# Minibinder design against ribosomal protein bL21

The target was large ribosomal subunit protein bL21.

Target sequence: MYAIIETGGKQYRVQEGDILEVEKLGCEAGSVYSFDKVLAVAKDDGTVDFGKPYLKDVKVDAKVLEHGKGKKIIVFKYKPKKNERKKRGHRQPFTRVQIEKIM

Starting binder sequence: DEERIARRIRSLIRIAREMLEENPPEPTLEAIEIFLEFLKEQAEGSKEAQELLAELERLVEEIRRLREEEQ

Backbone model:
Amino acid sequence: MYAIIETGGKQYRVQEGDILEVEKLGCEAGSVYSFDKVLAVAKDDGTVDFGKPYLKDVKVDAKVLEHGKGKKIIVFKYKPKKNERKKRGHRQPFTRVQIEKIM
Amino acid sequence: DEERIARRIRSLIRIAREMLEENPPEPTLEAIEIFLEFLKEQAEGSKEAQELLAELERLVEEIRRLREEEQ
Repeated sequence: MYAIIETGGKQYRVQEGDILEVEKLGCEAGSVYSFDKVLAVAKDDGTVDFGKPYLKDVKVDAKVLEHGKGKKIIVFKYKPKKNERKKRGHRQPFTRVQIEKIM
Repeated sequence: DEERIARRIRSLIRIAREMLEENPPEPTLEAIEIFLEFLKEQAEGSKEAQELLAELERLVEEIRRLREEEQ
């Protein structure tokens, strides 16, 4: 069973047990966070449900493992602004979670 | 298993045909594109699944083309 969730303006394909990094969540490490913006679910019987845009009766529970900042720079130097101070090292805050249950 | 994969692709084809009629929100279209990419990986070695994916891909491209057109 897989779901597509939306958080932080990005979409993620998840299944139970997955560990992934998402845009920073406003909760404590060690707590359980419930993603309520679920775009689609692919069930084990082969059916796929899509929301418009979100499925209302589906949520994804995940354990918050830690918060951190990314190491990789996504910004192209090829398209710089005038003052390049901030081009350098934007490290995107993230939250690492482990998917516990898709309901 | 190949039957489950084929069933998922057929389900997505049906949904994509509905999207041609309904003009879905962008996140919904992005979700079907994510499934398409994932299923391409799972369908290797299955002629039926690859044929179904080709049809799904054409539908998704048509939805994108229509969305990019003003009318």

All structures and binding outcomes here were computed, and none was checked by experiment.

## 1. F35->Y + F38->V

Note on F35->Y + F38->V: predicted binding fell steeply, and the starting design stayed the running best. On binder helix 2, F35 had sat against the target's I4, A40, A42, V48 and F50, and F38 against its Y2 and R13. The mutant could not be placed reliably. A hydroxyl in that greasy patch, the lost ring at 38, or both may have been responsible.

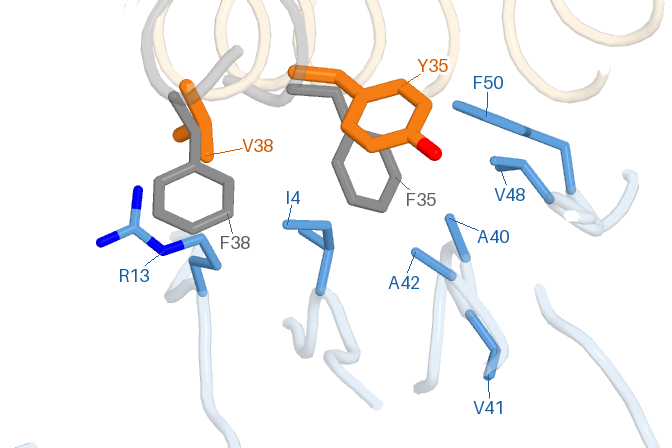
F35->Y + F38->V overlaid on the earlier pose, with old side chains gray, new ones orange and target residues, including I4, R13, V48 and F50, blue. Only one of the repeated predictions is pictured each time, with dashes for its possible hydrogen bonds; some don't hold up in repeat predictions, and the text doesn't count them.

## 2. R7->N + F38->W

Next to the running best, the R7->N + F38->W mutant was predicted to bind worse, and it was dropped. R7, on binder helix 1, had touched target G46 and hydrogen-bonded to the backbone of target D45. No dependable pose emerged. Asparagine may have been too short for that bond, or tryptophan too bulky beside target Y2 and R13.

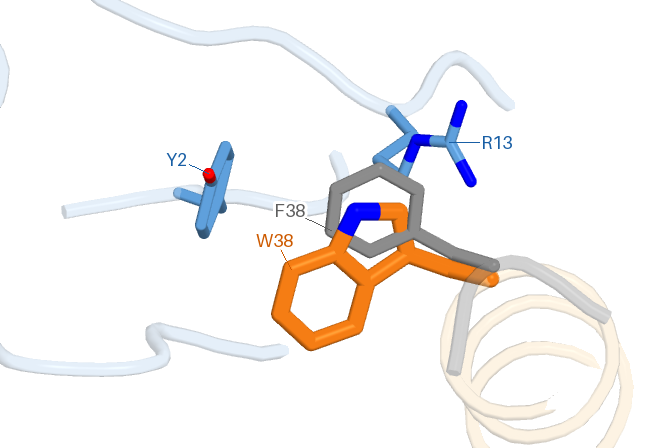
F38->W with target Y2 and R13.

## 3. R7->I + R8->Q

After R7->I + R8->Q, the binder showed a gain in predicted affinity and became the running best. I7 gave up the bond to target D45 but still touched target G46. Binder R8 had lain along target Y2, A42, G46 and V48 and bonded to the K43 and G46 backbones. Q8 stayed against G46 and instead hydrogen-bonded to Y2. That bond may have helped, though neither mutation was tested alone.

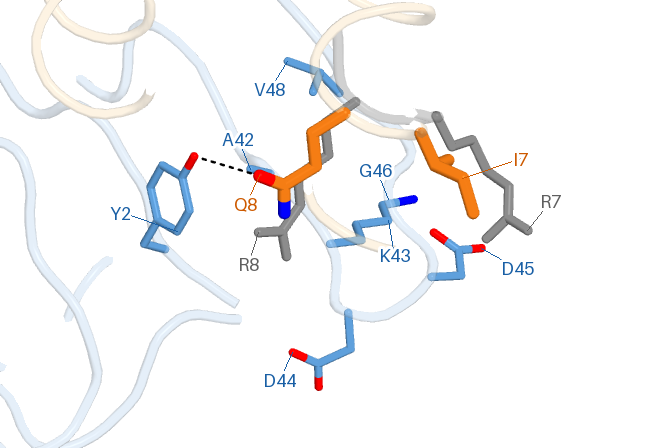
R7->I + R8->Q with target Y2, K43, D45, G46 and V48.

## 4. I15->E + I34->R

Against the running best, I15->E + I34->R was predicted to make a far poorer binder, and it was discarded. I15 on helix 1 had covered target V48 and F50, while I34 on helix 2 had met target I4 and Q11. The mutant found no trustworthy pose, plausibly because charged groups are costly to bury against nonpolar surface.

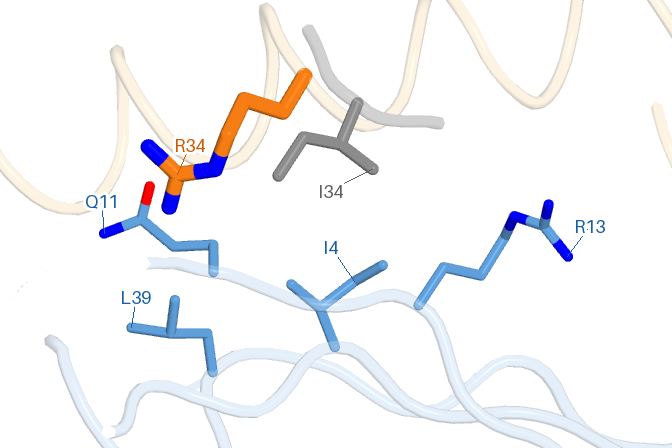
I34->R overlaid on the earlier pose, with target I4, Q11, R13 and L39.

## 5. E30->R + F38->Y

It seemed that E30->R + F38->Y left predicted affinity much higher, and both mutations were carried forward. On helix 2, R30 rested against target Q11 without the hydrogen bond E30 had made. Y38 kept phenylalanine's partners, target Y2 and R13. A ring with a polar tip may suit those partly polar neighbors, but the contacts did not explain so large a gain.

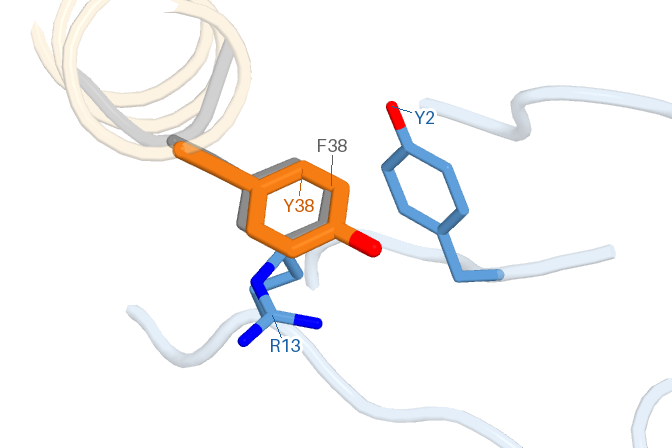
F38->Y with target Y2 and R13.

## 6. M19->Y + E22->D

The M19->Y + E22->D pair reduced modelled affinity and was not kept. On helix 1, M19 had leaned on target F50, whereas Y19 only grazed target G51. The shorter D22 lost E22's faint contact with target K52, and binder S11 lost its hydrogen bond to the target's V48 backbone. Flexible methionine perhaps fitted against F50 more easily than a rigid ring.

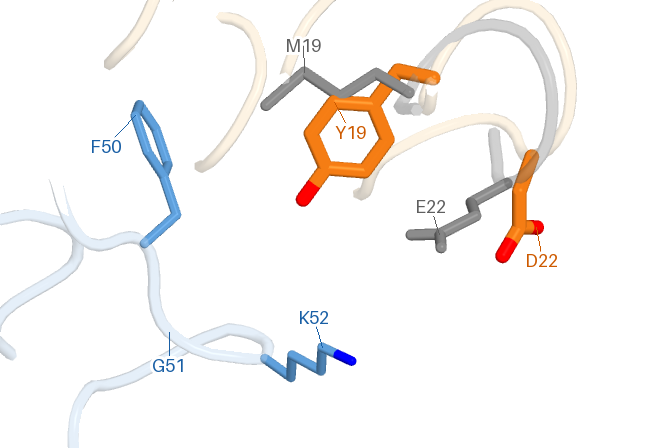
M19->Y + E22->D with target F50, G51 and K52.

## 7. Q8->M + T28->I

Note on Q8->M + T28->I: predicted binding went down, so the running best stood. M8 still touched target G46 but could not replace glutamine's hydrogen bond to target Y2, which bonded to binder Y38 instead. On helix 2, I28 added target L39 and P53 to threonine's contact with F50. However, binder A31 left F50 and binder F35 left Y2, suggesting that the added bulk or the lost bond had unsettled the helix.

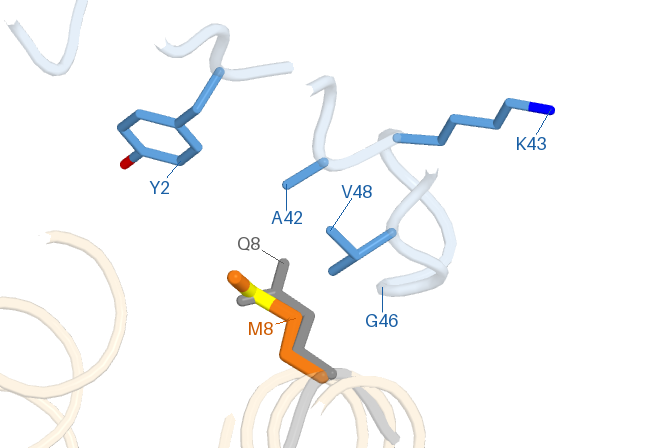
Q8->M with target Y2, G46 and V48.

## 8. F35->Y + L39->V

Compared with the running best, the F35->Y + L39->V mutant was predicted to bind far worse and was rejected. It had no reliable pose. Binder L39 had only brushed target Y2, whereas F35 had filled the patch formed by target Y2, I4, A40, A42, V48 and F50. As in mutant 1, suspicion fell on a hydroxyl pointing into nonpolar surroundings.

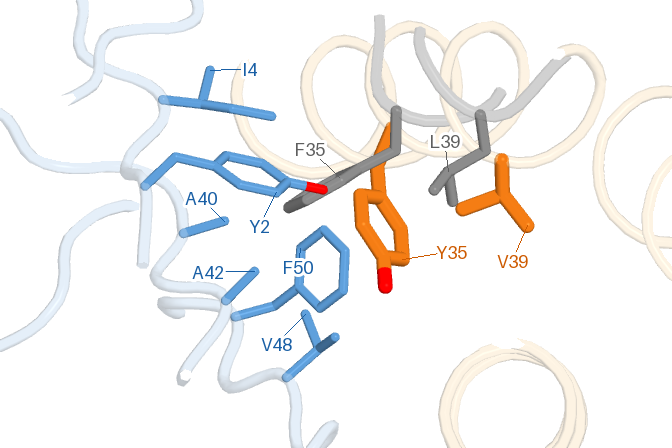
F35->Y + L39->V with target Y2, I4, A40, A42, V48 and F50.

## 9. I15->A + Y38->F

After I15->A + Y38->F, the binder showed a loss in computed affinity, and neither mutation was kept. A15 reached target F50 but no longer V48, and binder T28 and A31 also came away from F50. F38 touched target Y2 and R13, as tyrosine had. Thinner hydrophobic cover was a plausible cause, although the missing hydroxyl may also have counted.

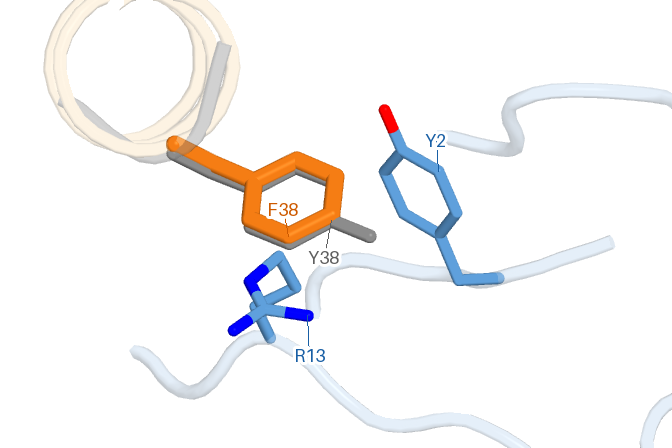
Y38->F with target Y2 and R13.

## 10. E22->G + F35->I

E22->G + F35->I was predicted to give a poorer binder than the running best and was set aside. I35 retained target Y2, I4 and F50 but fell short of A40, A42 and V48. Binder S11 and L12 stopped nestling against V48 and T28 left F50, while I34 picked up target R13. G22 lost the light contact with target K52, and glycine may also have loosened helix 1.

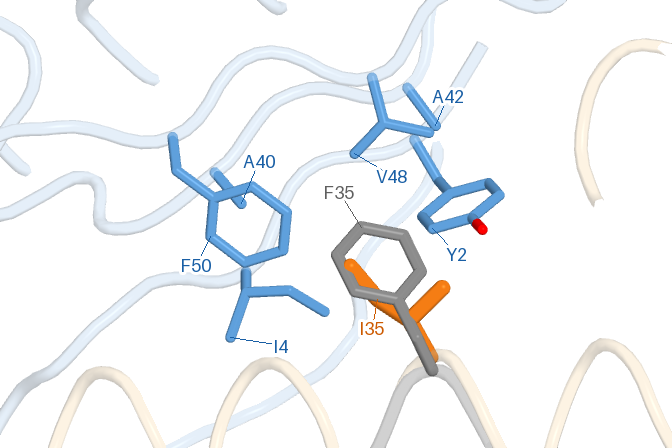
F35->I with target Y2, I4, A40, A42, V48 and F50.

## 11. R4->Y + I15->M

R4->Y + I15->M appeared to leave predicted affinity lower, so the running best was retained. Early in helix 1, R4 had touched target D44. Y4 spread across target D44, D45 and G46 and bonded to the K43 backbone, and binder I7 and P25 gained target T47 and P53, respectively. But M15 lost target V48, binder M19 and A31 left F50, and F35 left A42. Gains at the rim apparently did not offset losses at the center.

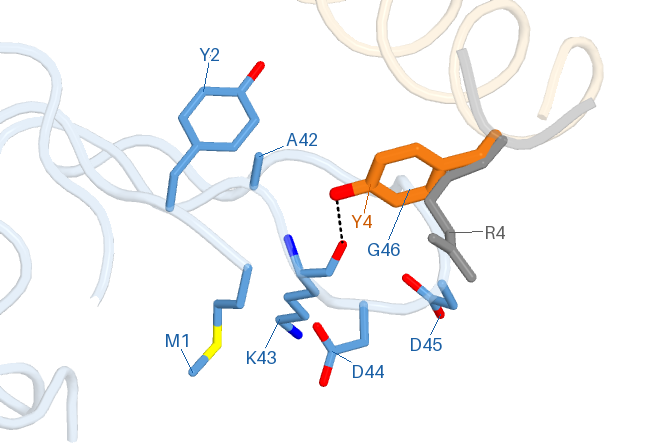
R4->Y with target K43, D44, D45 and G46.

## 12. I34->K + F35->Y

The I34->K + F35->Y pair was about neutral for predicted affinity and was not adopted. The binder, however, took a different pose. K34 had no lasting contact where isoleucine had met target I4 and Q11, and Y35 touched only target F50. The tie therefore gave no evidence that tyrosine fitted the original patch.

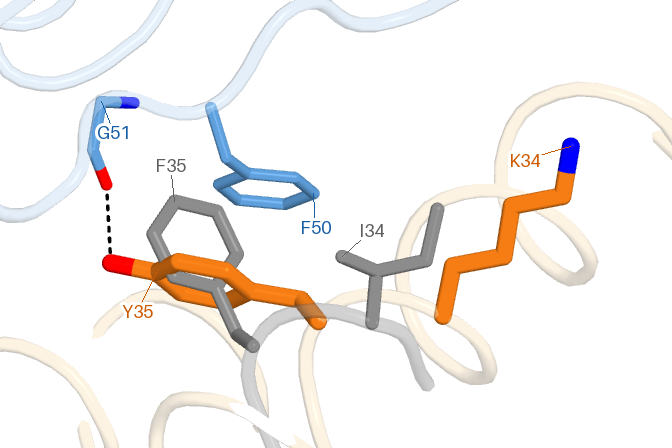
I34->K + F35->Y with the old binder overlaid on the new pose, showing target F50 and G51.

## 13. R4->Q + I7->L

Note on R4->Q + I7->L: predicted binding stayed roughly put, as did the running best. Q4 hydrogen-bonded to the backbone of target D44, while L7 only skimmed target D45 and G46. Binder S11 moved its backbone partner from target V48 to G46. These small exchanges around the target's loop may have cancelled out.

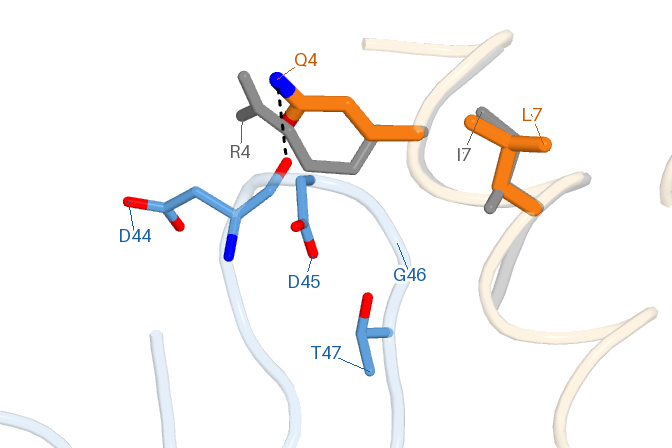
R4->Q + I7->L with target D44, D45, G46 and T47.

## 14. F35->I + I63->L

Next to the running best, the F35->I + I63->L mutant was predicted to bind better, and it took over. I35 again held target Y2, I4 and F50 while giving up A40, A42 and V48. Binder Q8 settled against Y2, although S11 eased off V48 and A31 off F50. Position 63, on helix 3, made no persistent target contact with either side chain, so the contacts did not readily explain the gain. The contrast with mutant 10 could have reflected harm from G22, indirect help from L63, or both.

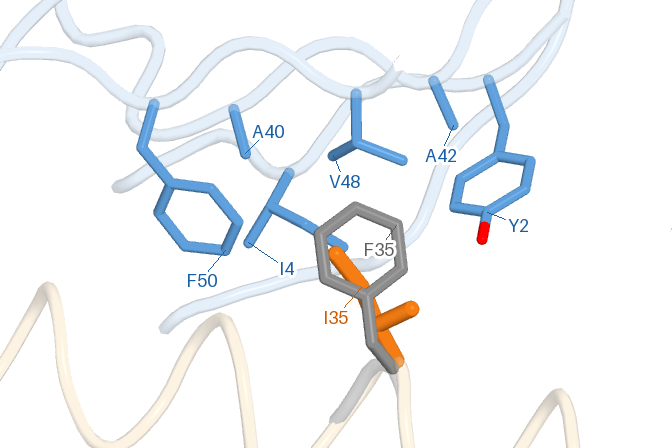
F35->I with target Y2, I4, A40, A42, V48 and F50.

## 15. I7->R + P27->K

After I7->R + P27->K, predicted affinity dropped below that of the running best, and the mutant was abandoned. R7 restored the bond to the target's D45 backbone. On helix 2, P27 had rested on target E6 and L39. K27 left L39, formed a salt bridge with E6 and reached target P53 and Y54. Further contacts appeared at the edges, but binder Q8 drew back from target Y2 and V48, and S11 lost its bond to the V48 backbone. Those central contacts may have been worth more than an exposed salt bridge.

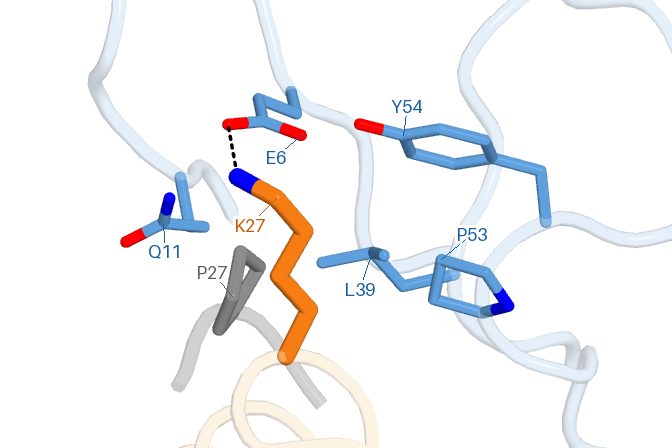
P27->K with target E6, L39, P53 and Y54.

## 16. I32->M + L39->V

I32->M + L39->V was predicted to leave binding essentially unchanged and was not carried forward. On helix 2, M32 lay against target F50 as isoleucine had, and V39 brushed target Y2 as leucine had. Both sites seemed to tolerate a nonpolar swap, which further implicated Y35 in mutant 8.

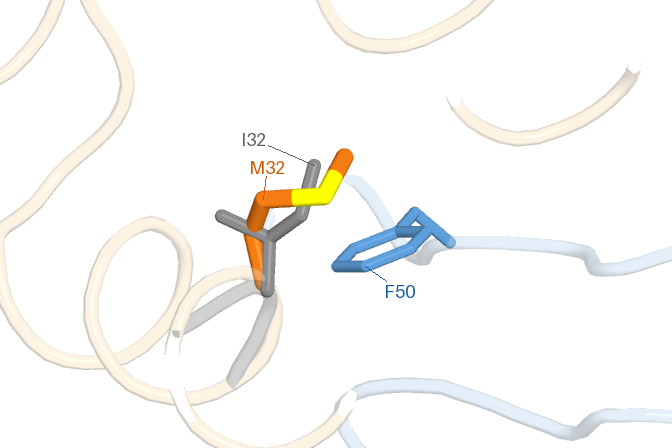
I32->M with target F50.

## The resulting design

The overall best was mutant 14, carrying R7->I + R8->Q + E30->R + F35->I + F38->Y + I63->L. It had a confidently modelled interface and was predicted to bind far better than the starting design.

Final binder sequence: DEERIAIQIRSLIRIAREMLEENPPEPTLRAIEIILEYLKEQAEGSKEAQELLAELERLVEELRRLREEEQ

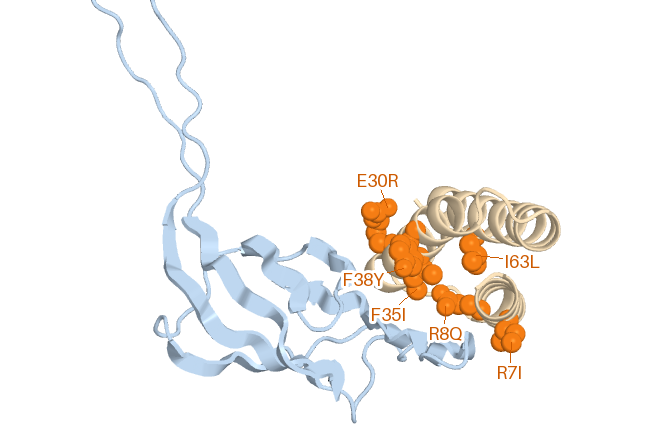
The whole final complex, with the target pale blue, the binder pale orange and side chains that differ from the start as orange spheres.

## What the predictions favored

Because mutations came in pairs, preferences at single positions remained inferences. The predictions favored nonpolar cover of the target's strand residues I4, V48 and F50, supplied by binder L12, I15, M19, A31, I32 and I35, with T28 alongside. Position 15 did best as isoleucine, which reached both V48 and F50, and position 35 accepted phenylalanine or isoleucine.

Around that center, they favored glutamine at binder position 8 to bond with target Y2, serine at 11 to bond with the V48 backbone, and tyrosine at 38 against Y2 and R13. The best design also set binder I7 against target G46, R30 and I34 against Q11, P27 against E6 and L39, and E22 in a salt bridge with K52.

The predictions argued against charge at binder positions 15 and 34 together, tyrosine at 35 in the original pose, valine or tryptophan at 38, and glycine at 22. They also disfavored gaining rim contacts at the expense of the grip on target V48 and F50.